Computed interface changes in a 93-residue minibinder against a DUF982 domain-containing protein from *Phyllobacterium*

Target, DUF982 domain-containing protein: MDQNDFQPLTLETDQLGNLQTIDSVQGALDFLAIKWPPENDHYREKAIKMCKLAQQGKASATVARDVFVEAAKQSGLVIHPGSVVK
Starting minibinder: SSSSSSELRDRIHLNYWRFLNEVELEPRSITKEELRRRFKEEAIRELSASSESSGESPEEIERLIDRVLREMQDFIDDSFDDIVRRQEERLRQ

This is the structural model for those sequences.
């Protein structure tokens, strides 16, 4: 509950096909802090603020996930939504 | 009532995030007061259009938007200042 779990996301983190799976608001925040492309810092900062609202209970984990997905797409990251689907 | 309101609350948060990203890309800065008013007006339009099949009235949507904006006031104030500053720095380059 404090961690705000959400339906998993798998992202490609570079052009070598490296993958990372994120399934919580904290996981999204860690990725935003550590692995985000530096040329897209404005999407990163705004996404961080929304995820922190979710940790405070002022936004849902679903919103934080949706914001993270949009920020990733705007930053050129590839999202693999079917990681949980055959 | 609470299930429907929870979905609208989520959409208001997403609309806020998208609005900030769009404003930062605009070719000129505007005042914080103008930005807040624009966000509310755009959120009402978008959420009213998307909620027509679910039956919420525009007045119900506006009340929820006002509540969410009050809850987010500190984040809105901080994010407006940051975005306007970054926009002005980008345009000066």
């Amino acid at each position: 509950m404090d961690q705000n779990d959400f339906q998993p996301l798998t992202l490609e983190t570079d052009q070598l096909g490296n993958l990372q799976t994120i399934d919580s608001v904290q996981g999204a925040l860690d990725f935003l802090a550590i692995k985000w492309p530096p040329e897209n810092d404005h999407y990163r900062e705004k996404a961080i603020k929304m995820c922190k609202l979710a940790q405070q209970g002022k936004a849902s984990a679903t919103v934080a996930r949706d914001v993270f997905v949009e920020a990733a797409k705007q930053s050129g990251l590839v999202i693999h939504p079917g990681s949980v689907v055959k | 009532s609470s299930s429907s309101s929870s979905e609208l609350r989520d959409r208001i948060h997403l609309n806020y995030w998208r609005f900030l990203n769009e404003v930062e890309l605009e070719p000129r800065s505007i005042t914080k007061e103008e930005l807040r008013r624009r966000f509310k007006e755009e959120a009402i339009r978008e959420l009213s259009a998307s909620s027509e099949s679910s039956g919420e009235s525009p007045e119900e949507i506006e009340r929820l938007i006002d509540r969410v904006l009050r809850e987010m006031q500190d984040f809105i104030d901080d994010s407006f200042d940051d975005i306007v500053r970054r926009q002005e720095e980008r345009l000066r380059q």

All structures and all changes in binding described here were computed with a prediction model, not measured in the laboratory, so whether any of these designs truly binds is unknown.

1. The first mutant carried R86S, a change in helix 3 of the binder. In the parent (the best design so far, here the starting one), Arg86 lay against the target's His42 and formed a salt bridge with its Glu45, while sitting close to the like-charged Lys46. Against the parent, R86S was predicted to leave an essentially unchanged binder, and the parent was kept. Ser86 made no steady contact with the target. The loss of the Glu45 pairing may have been offset by relief from the nearby lysine.

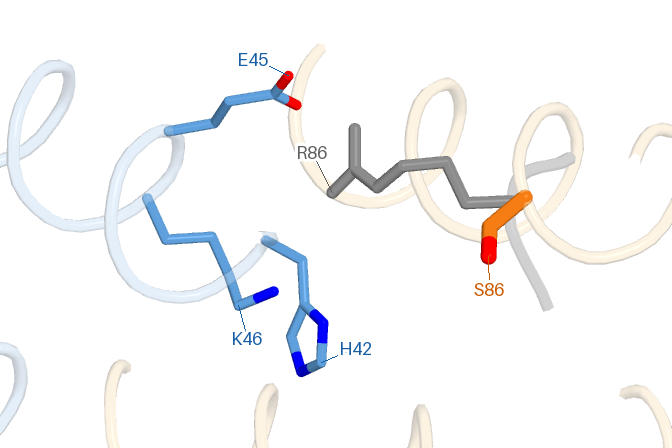
Close-up of R86S with the target's His42, Glu45 and Lys46; the old side chain is gray, the new one orange and the target's residues blue. Each close-up shows one of several predicted models, with close polar atoms joined by dashes; some don't hold up in repeat predictions, and the text doesn't count them.

2. The next mutant carried N21L in helix 1. The parent's Asn21 packed against the target's Tyr43 and hydrogen-bonded to its Lys46. The affinity of the N21L mutant probably sank below that of the parent, which was retained. Leu21 still packed against Tyr43, and the binder's Arg86 gained a salt bridge with the target's Asp41. The likely reason is that leucine, being nonpolar, could not replace the hydrogen bond to Lys46.

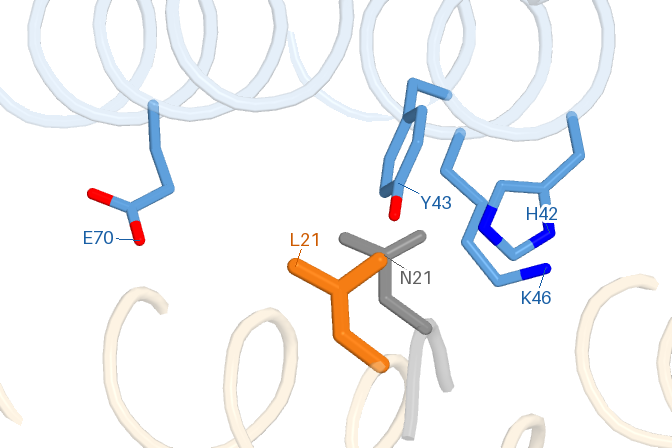
Close-up of N21L with the target's His42, Tyr43, Lys46 and Glu70.

3. D78E lengthened an acidic side chain in helix 3 by one carbon. Asp78 had only a marginal contact with the target's Lys49. It seemed from the predictions that the D78E mutant bound the target more strongly than the parent, and it became the new parent. Glu78 still met Lys49 only lightly in the model, while the binder's Trp17 now packed against the target's Tyr43. A longer acid may suit a lysine at this distance, but the contacts explain the gain only in part.

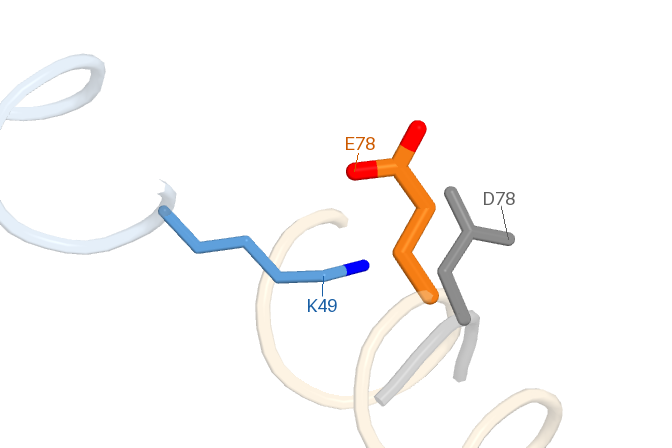
Close-up of D78E with the target's Lys49.

4. Three helix 1 changes were then combined: D10E + R18E + E24K. In the parent, Asp10 hydrogen-bonded to the target's Ser60 and packed on Val63, Arg18 packed on and formed a salt bridge with Glu70, and Glu24 formed one with Lys46. Against the target, the triple mutant was predicted to perform far worse than the parent, which stayed in place. The model could not place the mutant reliably, so no new contacts can be read. Two of the changes set like charges against each other, Glu18 facing Glu70 and Lys24 facing Lys46, which probably contributed, but the share of each change is unknown.

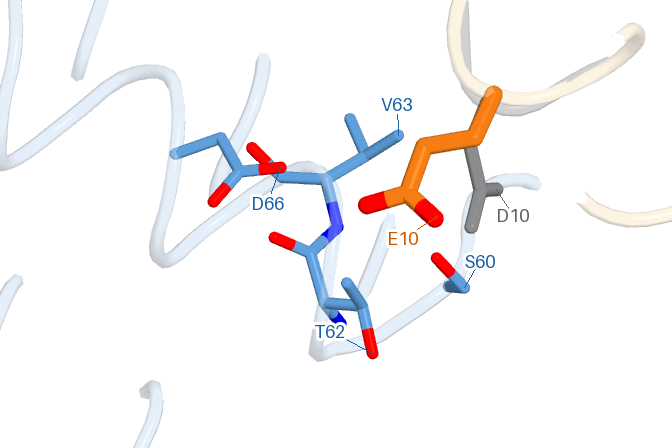
Close-up of D10E, laid onto the earlier design's pose, with the target's Ser60, Thr62, Val63 and Asp66.

5. The next mutant combined H13W + L14H in helix 1 with D82Q in helix 3. The parent's His13 packed on the target's Met50, Ala59 and Val63, Leu14 packed on Asp66 and Val67, and Asp82 formed a salt bridge with Lys49. The combination H13W + L14H + D82Q was flagged as probably much looser than the parent, and was not carried forward. Again the model gave no dependable arrangement of the two chains. A larger ring at 13, a more polar one at 14 and a lost charge at 82 are all plausible causes, and the mutant cannot separate them.

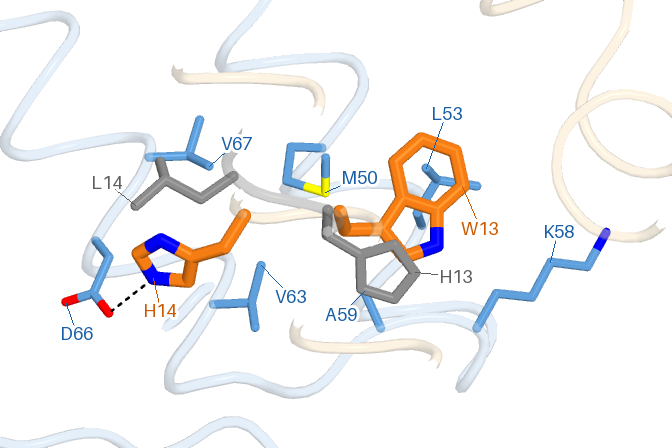
Close-up of H13W and L14H with the target's Met50, Leu53, Lys58, Ala59, Val63, Asp66 and Val67.

6. N21D returned to position 21, this time with a side chain of nearly the same size but negatively charged. The parent's Asn21 packed on the target's Tyr43 and Lys46 and hydrogen-bonded to Lys46. Put simply, N21D was predicted to make this binder stick to the target much less tightly, and the parent stood. No trustworthy pose emerged. An acid beside a lysine might have been expected to help, so simple charge pairing does not account for this result.

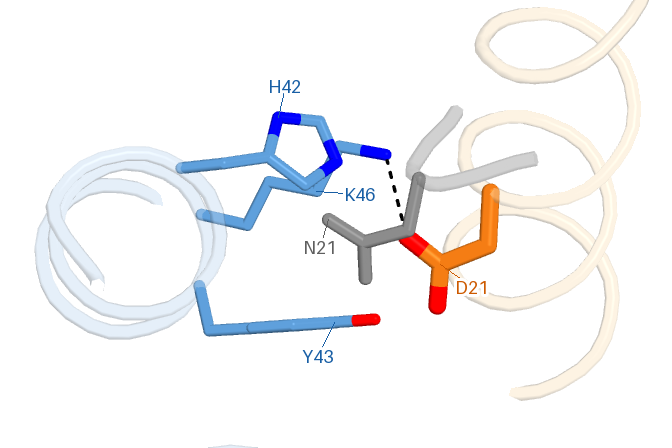
Close-up of N21D with the target's His42, Tyr43 and Lys46.

7. D10Q was tested alone. Asp10 of the parent hydrogen-bonded to the target's Ser60 and packed on Val63. Against the parent, D10Q was predicted to leave a far poorer binder, and it was set aside. The model lost confidence in how the chains fit together. Glutamine is polar but longer than aspartate and uncharged, and either difference may have been enough to disturb this contact.

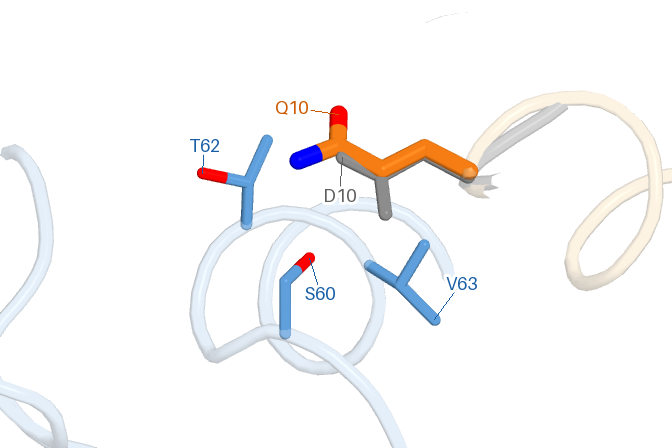
Close-up of D10Q, laid onto the earlier design's pose, with the target's Ser60, Thr62 and Val63.

8. Three more helix 1 changes came together: Y16F + W17Y + L25E. In the parent, Tyr16 had no steady contact with the target, Trp17 packed on Tyr43, Lys46, Val67, Glu70 and Ala71, and Leu25 only grazed His42. The affinity of this mutant probably rose above that of the parent, and it became the new parent. Tyr17 packed on Lys46, Met50, Val67 and Ala71 and hydrogen-bonded to Gln74, Glu25 hydrogen-bonded to Tyr43, and Phe16 lightly touched Met50. Asn21 lost its contacts with Lys46. The two new polar contacts may underlie the gain, though the changes were not tested separately.

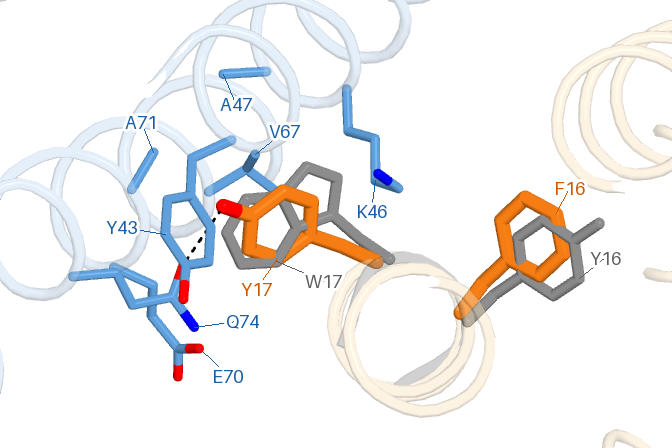
Close-up of W17Y and Y16F with the target's Tyr43, Lys46, Ala47, Val67, Glu70, Ala71 and Gln74.

9. R86Q revisited position 86 in the new parent, where Arg86 formed a salt bridge with the target's Glu45 and lay near the like-charged Lys46. It seemed from the predictions that the R86Q mutant bound the target less strongly than the parent, which was kept. Gln86 had no steady contact. Asn21 recovered its hydrogen bond to Lys46, but the binder's Glu78 lost a salt bridge with Lys49. The loss of charge pairing may be to blame, although R86S had been predicted to cost little in the starting design.

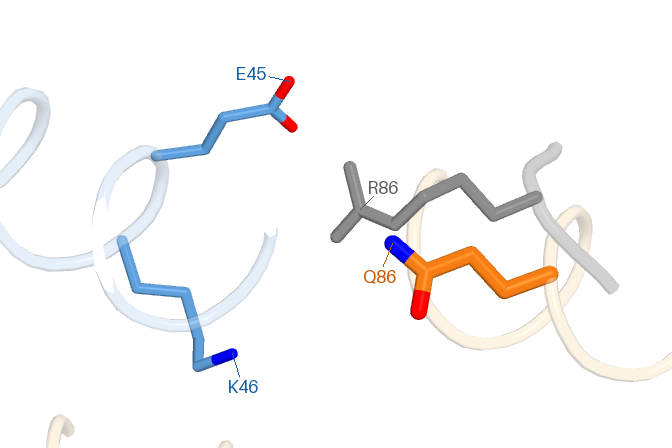
Close-up of R86Q with the target's Glu45 and Lys46.

10. R85E reversed the charge of a helix 3 residue that had no steady contact with the target in the parent. Against the target, the R85E mutant was predicted to perform on par with the parent, which remained in use. Glu85 made no steady contact either, which fits the lack of effect.

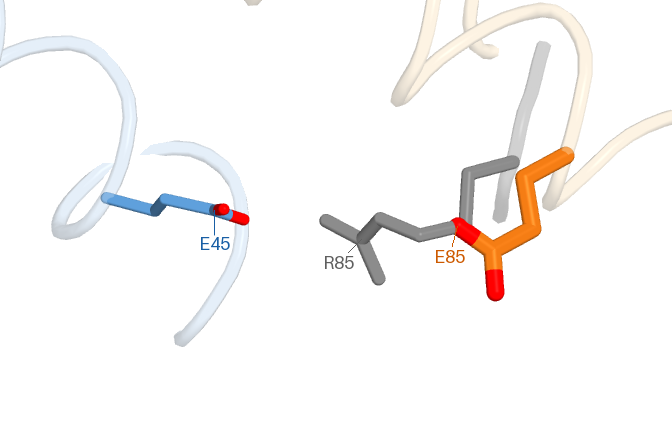
Close-up of R85E with the target's Glu45.

11. The next mutant combined F16V + N21L + R86Y. The parent's Phe16 lightly touched the target's Met50, Asn21 packed on Tyr43, and Arg86 paired with Glu45 close to Lys46. The combination F16V + N21L + R86Y was flagged as probably indistinguishable from the parent, which was not replaced. Leu21 packed on both Tyr43 and Lys46, Tyr86 brushed His42, and Val16 touched nothing steadily. Elsewhere, contacts were exchanged: His13 and Tyr17 no longer packed on Met50, while Met72 now did. Gains and losses may have cancelled.

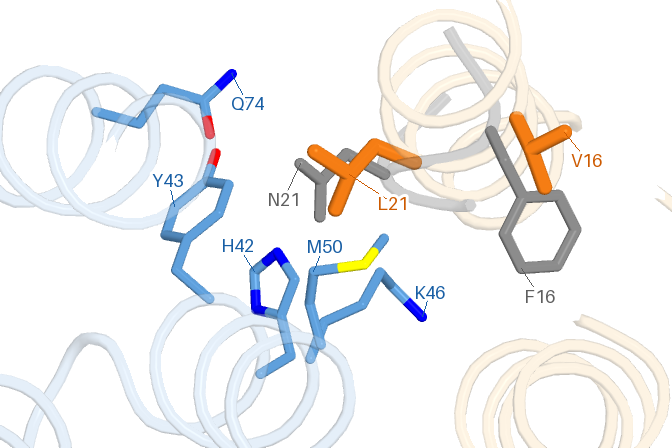
Close-up of N21L and F16V with the target's His42, Tyr43, Lys46, Met50 and Gln74.

12. N21L appeared again, now with two helix 3 changes: N21L + M72L + L91R. In the parent, Asn21 packed on the target's Tyr43, Met72 made slight contact with Leu53, and Leu91 made no steady contact. Put simply, this mutant was predicted to stick to the target just as before, and the parent was unchanged. Leu21 packed on Tyr43 and Lys46, and Leu72 on Leu53 and Lys58, while Arg91 remained free of the target. The extra nonpolar packing may have been balanced by two losses, His13 on Met50 and the salt bridge from Glu78 to Lys49.

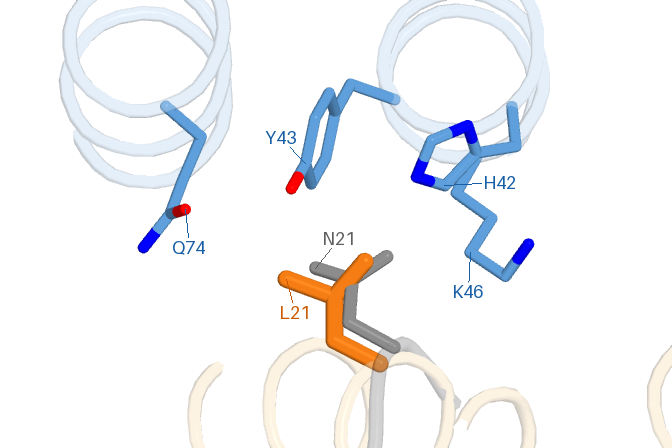
Close-up of N21L with the target's His42, Tyr43, Lys46 and Gln74.

13. R85Q removed the charge at position 85, where the parent's arginine had no steady contact with the target. Against the parent, R85Q was predicted to leave an essentially unchanged binder, and it was not adopted. Gln85 also touched nothing steadily. The salt bridge between Glu78 and the target's Lys49 disappeared from the model, with no clear effect on the prediction.

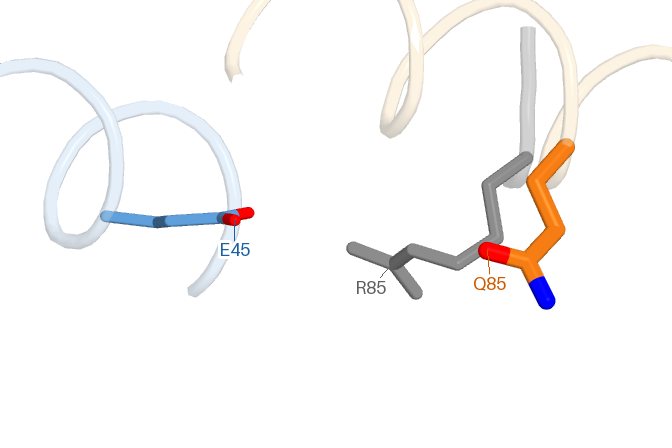
Close-up of R85Q with the target's Glu45.

14. D10V placed a nonpolar side chain at position 10, where the parent's Asp10 hydrogen-bonded to the target's Ser60 and packed on Val63. The affinity of the D10V mutant probably sank far below that of the parent, which was retained. The model offered no reliable pose. Valine could still pack near Val63 but cannot hydrogen-bond through its side chain, so the lost link to Ser60 is the likely cause.

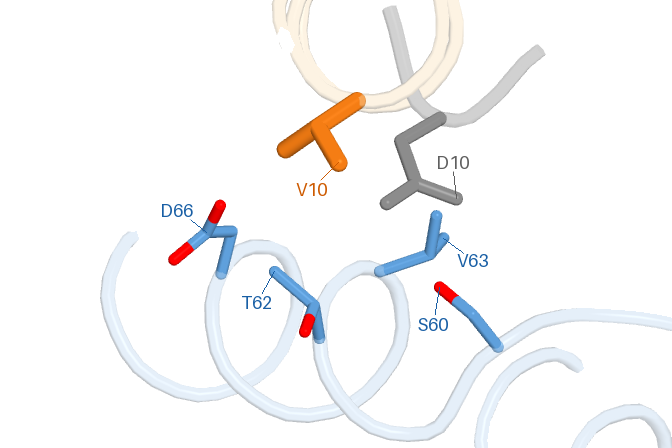
Close-up of D10V with the target's Ser60, Thr62, Val63 and Asp66.

15. E25K reversed the charge at position 25, where the parent's Glu25 hydrogen-bonded to the target's Tyr43. It seemed from the predictions that the E25K mutant bound the target less strongly than the parent, and it was dropped. Lys25 kept only a faint contact with Tyr43, so the missing hydrogen bond probably explains the loss.

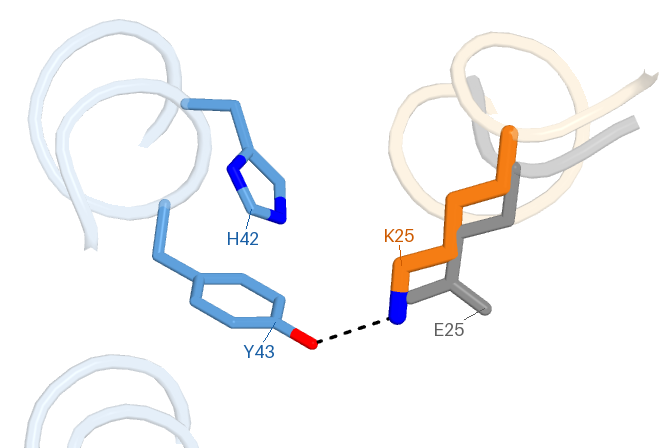
Close-up of E25K with the target's His42 and Tyr43.

16. D82L replaced an acid in helix 3 with a nonpolar residue. The parent's Asp82 formed a salt bridge with the target's Lys49. Against the target, the D82L mutant was predicted to perform worse than the parent, which was kept. Leu82 only skimmed Glu45, and Tyr17 no longer packed on Met50, although Asn21 regained its hydrogen bond to Lys46. Leucine carries no charge to pair with Lys49, which is the likely reason.

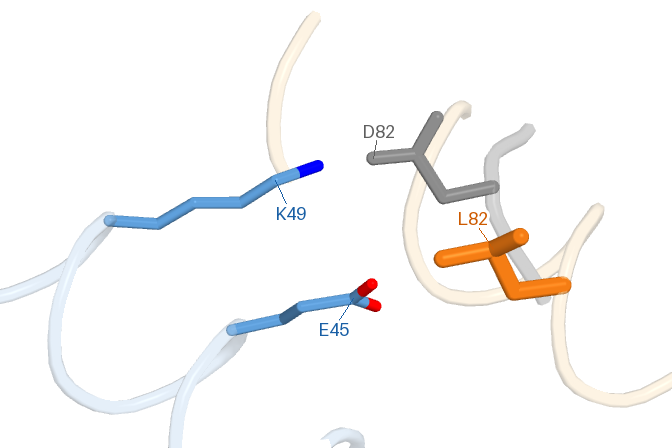
Close-up of D82L with the target's Glu45 and Lys49.

17. Q87K introduced a positive charge in helix 3, at a position where the parent's glutamine had no steady contact with the target. The Q87K mutant was flagged as probably much tighter than the parent, and it became the new parent. Lys87 itself touched nothing steadily. Elsewhere, the binder's Arg85 formed a salt bridge with the target's Glu45, and Tyr17 packed on Gln74 but no longer on Met50. The new salt bridge may have helped, but these contacts do not fully explain so large a predicted gain.

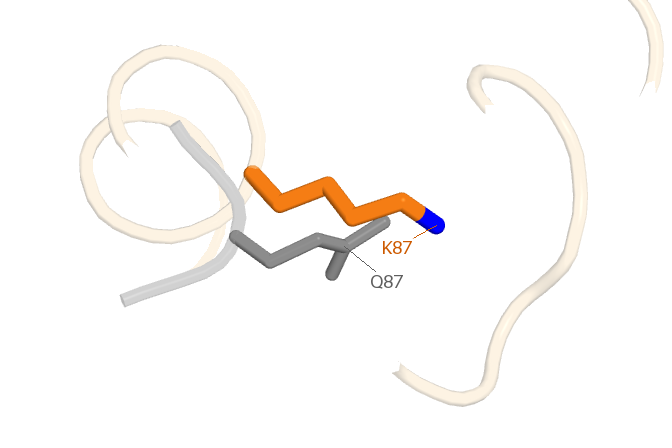
Close-up of Q87K, with no target residue near enough to be drawn.

The best design overall was this last mutant, which carries D78E + Y16F + W17Y + L25E + Q87K and was predicted to bind far better than the starting design.

Final minibinder: SSSSSSELRDRIHLNFYRFLNEVEEEPRSITKEELRRRFKEEAIRELSASSESSGESPEEIERLIDRVLREMQDFIDESFDDIVRRKEERLRQ

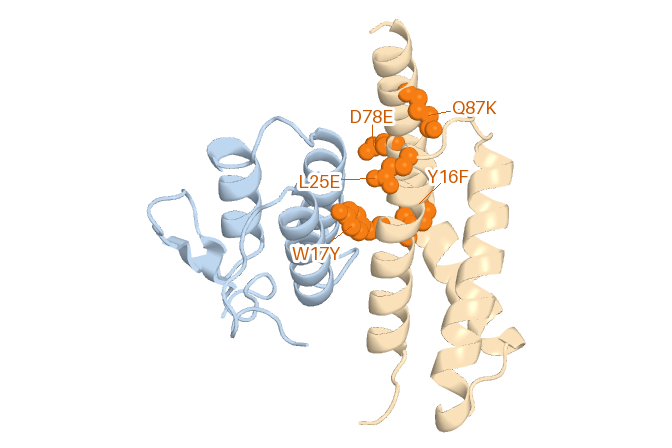
The whole final complex, with the target in pale blue, the binder in pale orange and the side chains that differ from the start as orange spheres.

Taken together, the predictions favor a binder whose helix 1 lies along the target's helices with a mixture of nonpolar and polar side chains. Position 10 calls for aspartate, facing Ser60 and Val63: glutamine and valine were each predicted to be very costly, and glutamate failed as part of a triple mutant. His13 and Leu14 supply packing around Met50, Ala59, Val63 and Val67, but were only changed together with position 82. Tyrosine at 17 can both pack and hydrogen-bond to Gln74, although its benefit was never isolated. Asparagine suits position 21. Aspartate there was predicted to be very harmful, while leucine looked worse alone in the starting design and neutral within later combinations. Glutamate is favored over lysine at 25, beside Tyr43.

Helix 3 should present acids to Lys49, at positions 78 and 82, and positive charge towards Glu45. Arginine at 86 is a reasonable choice but not a strict need, since serine was predicted to be neutral and glutamine worse, in different parents. Position 85 tolerated other residues while it touched nothing, but it was not retested after Arg85 paired with Glu45. Lysine at 87 is favored for reasons the contacts leave open. The main things to avoid are a lost polar contact at 10 and uncharged residues opposite Lys49 at 82. Like charges facing Glu70 or Lys46 are also best avoided, with less certainty, because those changes were only tested together.